User: The target is a bacterial cupin type-2 domain-containing protein: MNLFDNVPTNLPSELVEVLAEGQSVRIERIVSTGHTTEPGTWYDQEQDEWVVVLKGEAKLSFDDGEPVTMKPGDHLLIPAHRRHRVEWTTKKEPTLWLAVFFEKVSGTFLAE
The starting binder is a nanobody, with both chains numbered sequentially: EVQLVESGGGLVQAGGSLRLSCVASGITSKYGKLAWYRQPPGNERDWVATIHADNLMYADSVKGRFTVSRDNAKNTLYLQMNSLEPEDTATYYCWDSRHLIWGQGTLVTVSS
Where does it sit?

Advisor: It covers target strand residues L15 to V18, E21, R26 and E28, plus loops around P12 and from E38 to E46. The site mixes acidic side chains with nonpolar patches. Every structure and outcome here is computed, and none is measured.

User: What does S97H do in the binder's CDR3?

Advisor: It is predicted to strengthen binding greatly. Serine only grazes target E14 to V16. Histidine hydrogen-bonds to S13 and the E14 backbone and rests against V16, with which it also pairs backbone to backbone. Its polar ring seems well suited to this strand edge. This candidate becomes the incumbent.

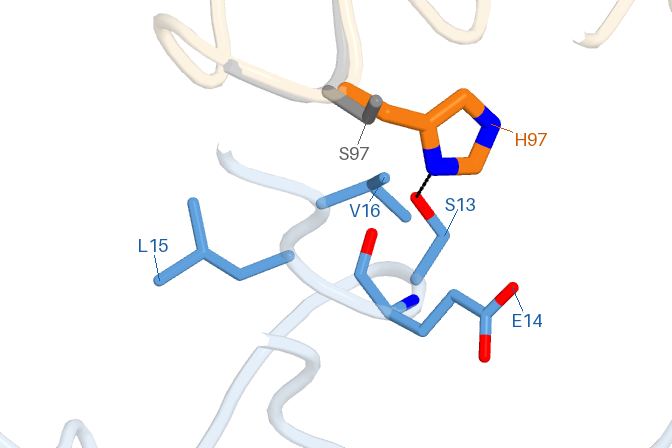
S97H beside target S13 to V16, with the old side chain gray, the new one orange and target residues blue. The close-ups each come from a single predicted structure, whose polar contacts are dashed; the description keeps to bonds found in a majority of the models.

User: What about D54F in CDR2?

Advisor: Predicted binding is sharply reduced. Aspartate lies against target Q45 and E46 and hydrogen-bonds to the E46 backbone. Phenylalanine cannot make that bond and touches Q47 instead, while binder S29 loses target V18 and E21. D54 stays.

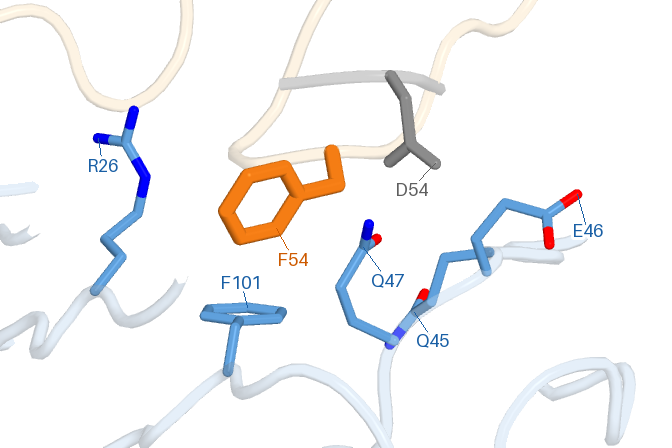
D54F with target Q45, E46 and Q47.

User: And H97L?

Advisor: It is predicted to be highly deleterious, and no reliable binding arrangement emerges. Leucine's side chain cannot reproduce the hydrogen bonds to target S13 and E14, so nonpolar bulk appears insufficient. H97 remains.

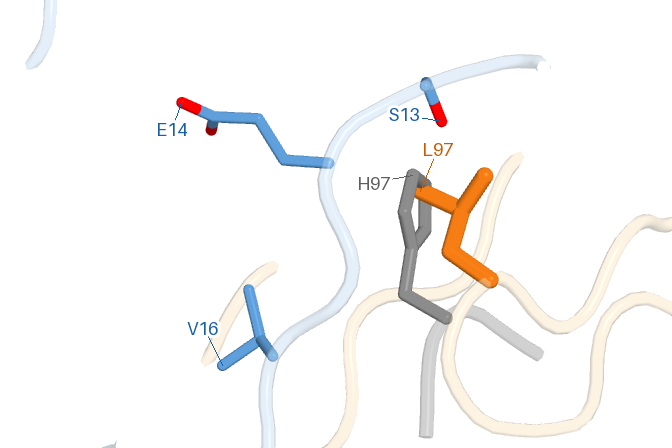
H97L with target S13, E14 and V16.

User: How do N55L in CDR2 and L100Y in CDR3 fare together?

Advisor: The pair badly underperforms in silico and is dropped. In the incumbent, N55 meets target Y43 and hydrogen-bonds to the D44 backbone, while L100 touches target L15. The candidate's placement is too uncertain to interpret, and neither mutation can be blamed alone.

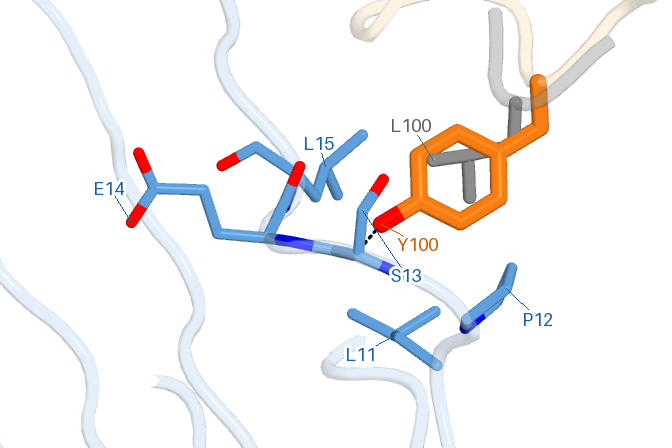
L100Y with target L11 to L15.

User: What about R98H with L100A, both in CDR3?

Advisor: Predicted binding is improved. Histidine gives up arginine's salt bridge to target E17 but still lies against it, and adds contact with V18 and a hydrogen bond to its backbone. Alanine only brushes target L15, which leucine rested on. Binder W102 regains target P12, while binder W95 and H97 lose their bonds to S13. The credit is shared, and both mutations join the incumbent.

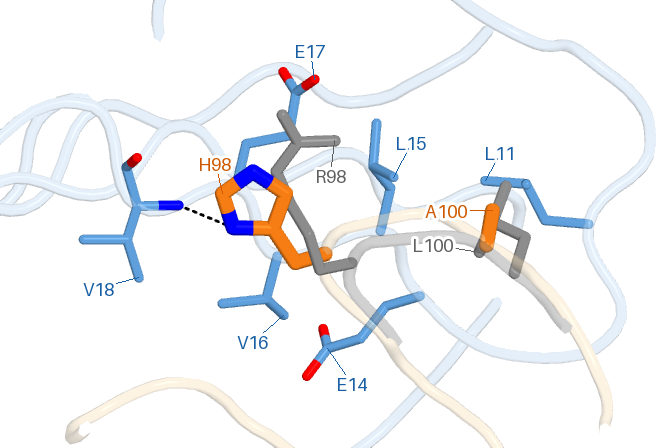
R98H and L100A with target L11 and E14 to V18.

User: What happens with K33Q in CDR1?

Advisor: It is predicted to be very harmful. Lysine forms salt bridges with target E14 and E38, touches V16 and hydrogen-bonds to Y43. With neutral glutamine the complex cannot be placed convincingly, suggesting that the positive charge anchors the binder. K33 is kept.

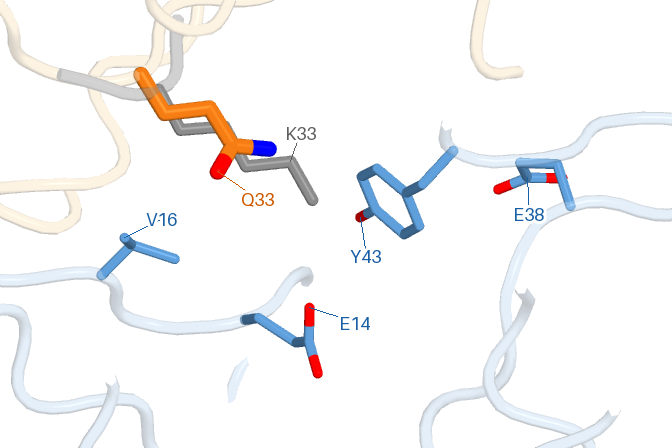
K33Q with target E14, V16, E38 and Y43.

User: And Y31D, also in CDR1?

Advisor: Predicted binding is essentially unchanged. Tyrosine leans on target R26. Aspartate adds a salt bridge there and bonds to E21 through its backbone, but also brings negative charge near E21. These effects may cancel, and the incumbent stands.

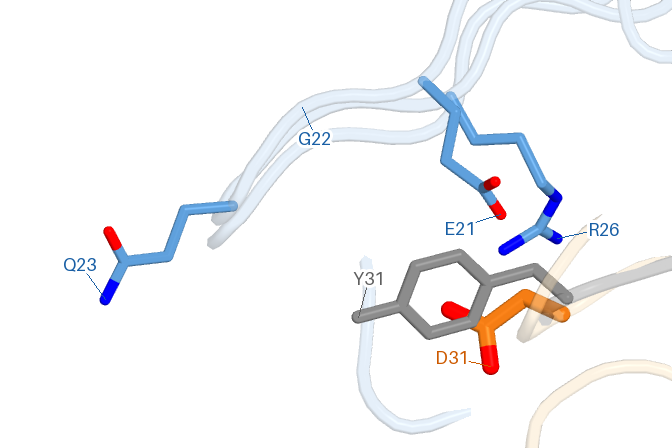
Y31D with target E21 and R26.

User: How does H97A compare?

Advisor: This mutation is predicted to weaken binding and is set aside. Alanine keeps the contact and backbone pairing with target V16 but loses the bond to E14. Binder K33 also loses target E38 and Y43, so histidine may help position the wider interface.

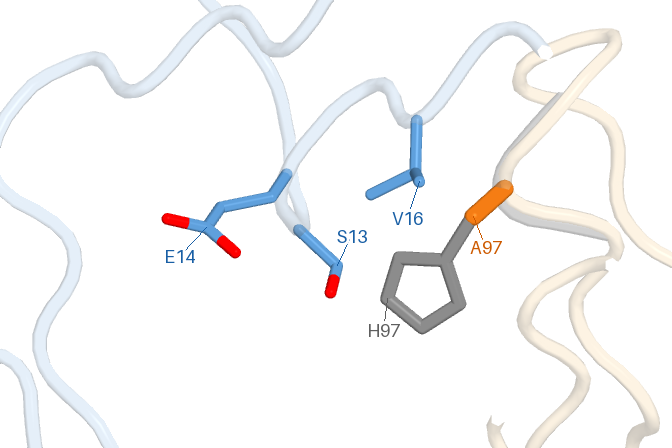
H97A with target S13, E14 and V16.

User: What does S29R do in CDR1?

Advisor: It is predicted to be neutral. Both residues touch target V18, but arginine loses serine's hydrogen bond to E21 and forms no salt bridge in return. That bond seems dispensable. The incumbent retains S29.

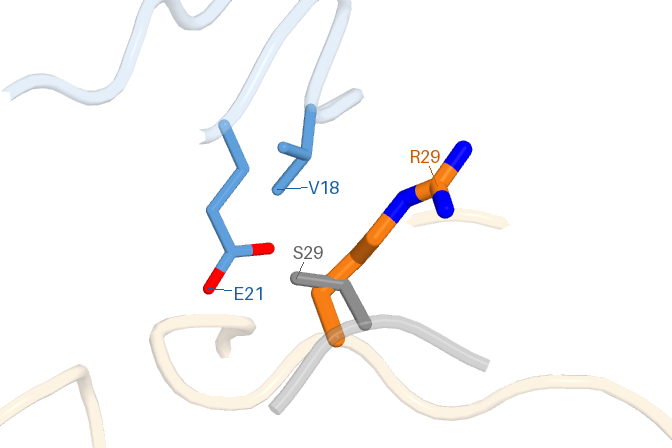
S29R with target V18 and E21.

User: What about M57Y in CDR2 together with H97V?

Advisor: Predicted binding falls steeply, with no dependable model of the complex. Methionine had nestled against target E38, T41 and Y43, and valine lacks the polar ring with which histidine bonds to E14. Either mutation could be responsible, and neither is kept.

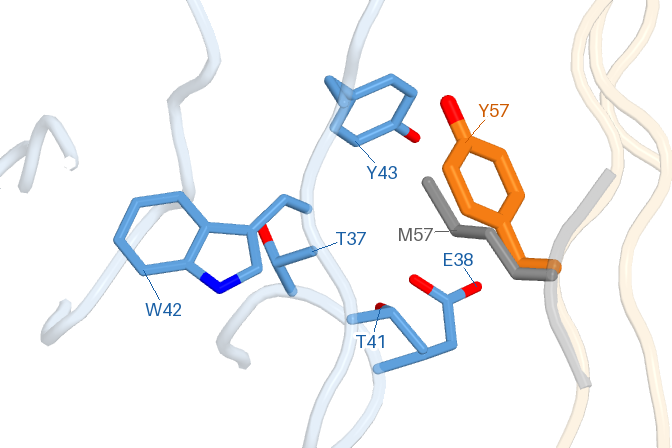
M57Y laid onto the earlier design's pose, with target E38, T41 and Y43.

User: And Y31R?

Advisor: It outperforms the incumbent in silico and replaces it. Arginine keeps tyrosine's contact with target R26, despite their like charges, and now lies along E21 and bonds to it through its backbone. Aspartate makes that bond too, so the gain may come from a long, positive side chain beside E21.

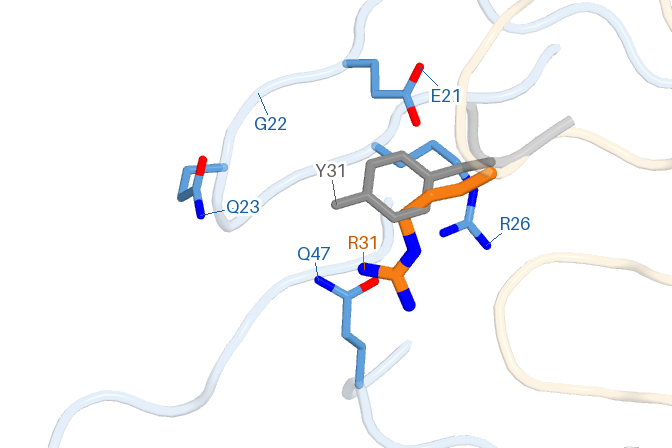
Y31R with target E21 and R26.

User: What does A53V do in CDR2?

Advisor: It is predicted to weaken binding severely. Alanine hardly reaches target R26, whereas valine rests against it. The contacts do not explain the loss, though a branched side chain might strain the loop. A53 stays.

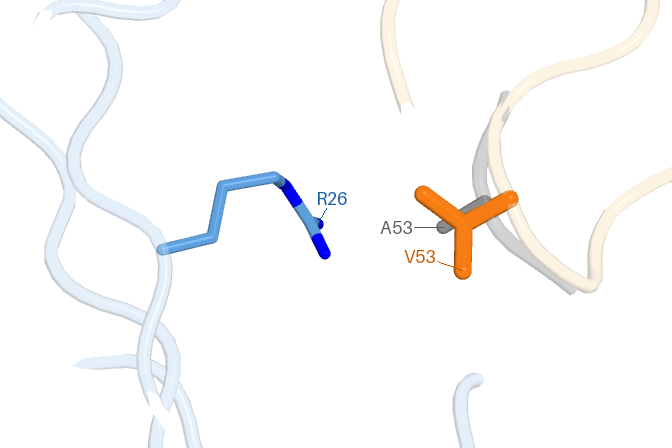
A53V with target R26.

User: How about N55I?

Advisor: The candidate underperforms in silico by a wide margin and is discarded. Isoleucine keeps target Y43 and adds Q45, but loses asparagine's hydrogen bond to the D44 backbone. Binder K33 and T50 also lose their bonds to target E38. The amide probably helps seat CDR2.

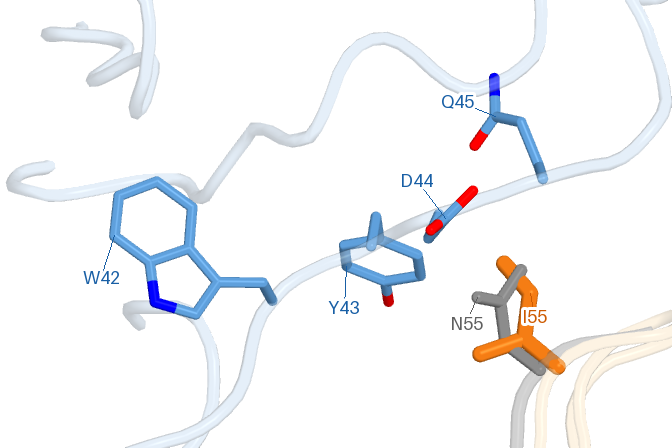
N55I with target Y43, D44 and Q45.

User: And S29I?

Advisor: It is predicted to be strongly deleterious. Serine touches target V18, while isoleucine makes no consistent contact. Binder K30 and R31 lose their backbone bonds to target E21, and K33 loses its bridge to E38. Since arginine is tolerated earlier, branching or hydrophobicity seems a likelier cause than size. S29 remains.

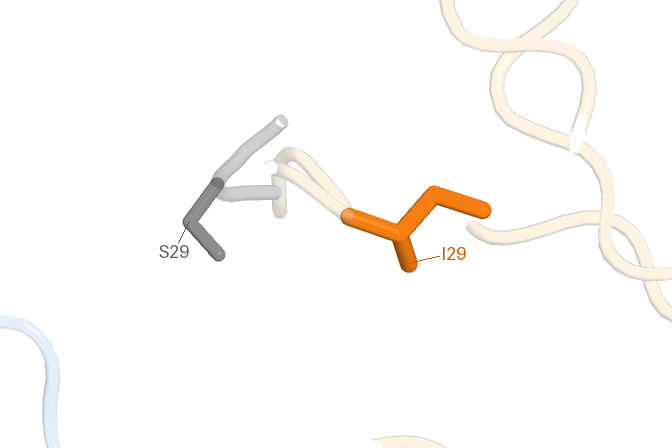
S29I with the old binder laid onto the new pose and no target residue close enough to draw.

User: What happens with D54N?

Advisor: Predicted binding is reduced, so aspartate stays. Asparagine preserves the contacts with target Q45 and E46, removes the like charge near E46 and adds a hydrogen bond to the D44 backbone. Those changes look favorable and leave the result unexplained.

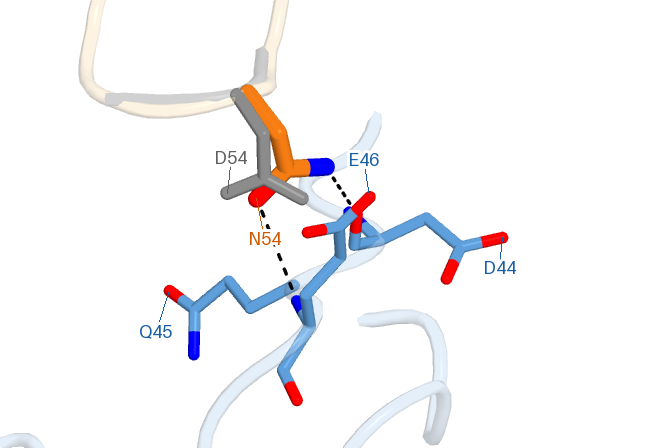
D54N with target D44, Q45 and E46.

User: What about M57G?

Advisor: It is predicted to be harmful. Methionine spans target E38, T41 and Y43, whereas glycine merely skims T41, and binder T50 loses target E38. Removing the side chain probably leaves this patch uncovered. M57 is retained.

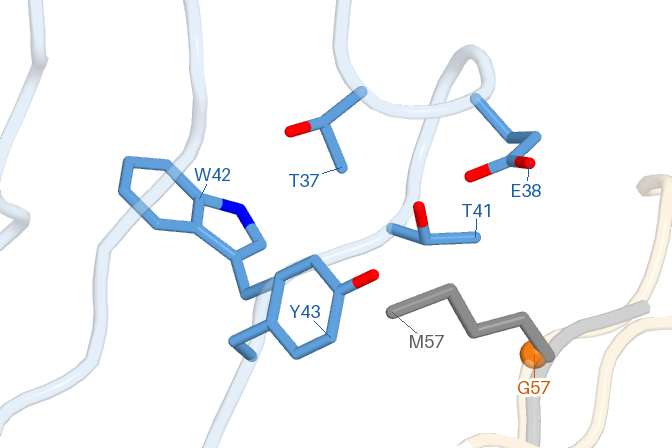
M57G with target E38, T41 and Y43.

User: And H98R?

Advisor: It is predicted to weaken binding greatly and is not adopted. Arginine touches target E17 and pairs with the V16 backbone, but loses histidine's contact and hydrogen bond with V18. Binder R31 also loses its backbone bond to target E21. With A100 held constant, this shows that histidine matters in its own right, probably through V18.

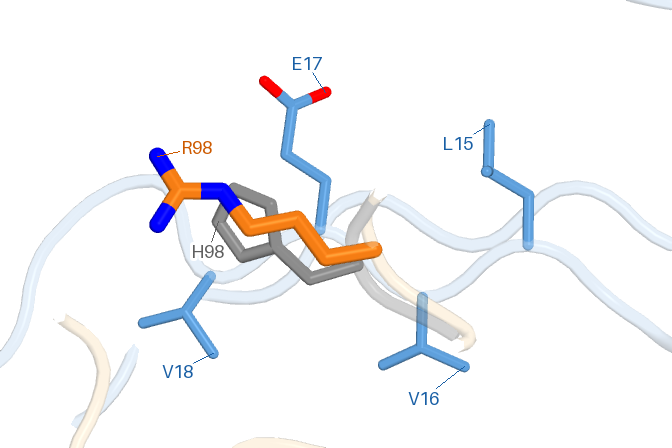
H98R with target V16, E17 and V18.

User: Which design comes out best overall?

Advisor: The incumbent carrying Y31R, S97H, R98H and L100A far outperforms the start in silico, and its interface is modelled with confidence.
Its sequence is: EVQLVESGGGLVQAGGSLRLSCVASGITSKRGKLAWYRQPPGNERDWVATIHADNLMYADSVKGRFTVSRDNAKNTLYLQMNSLEPEDTATYYCWDHHHAIWGQGTLVTVSS

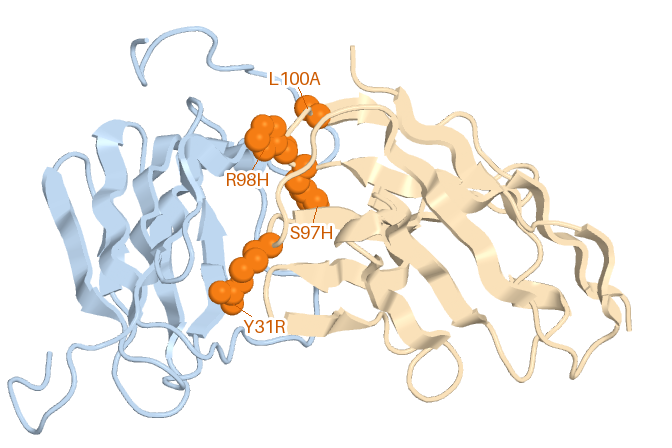
The final complex, with the target pale blue, the binder pale orange and side chains that differ from the start as orange spheres.

User: What does this target want from a binder?

Advisor: The predictions favor histidines at binder positions 97 and 98, hydrogen-bonding to the target backbone along E14 to V18. They favor lysine at 33 between target E14 and E38, and arginine at 31 beside E21. In CDR2, they prefer aspartate at 54 and asparagine at 55 to engage the target backbone from D44 to E46, and methionine at 57 to cover E38, T41 and Y43. Alanine suffices at 100, although its separate effect is unknown.

They disfavor nonpolar replacements at 54, 55 and 97, branched side chains at 29 and 53, and removing the charge at 33 or the side chain at 57. Charge matching alone is a poor guide on this acidic surface: histidine beats arginine beside target E17, and aspartate beats asparagine beside E46.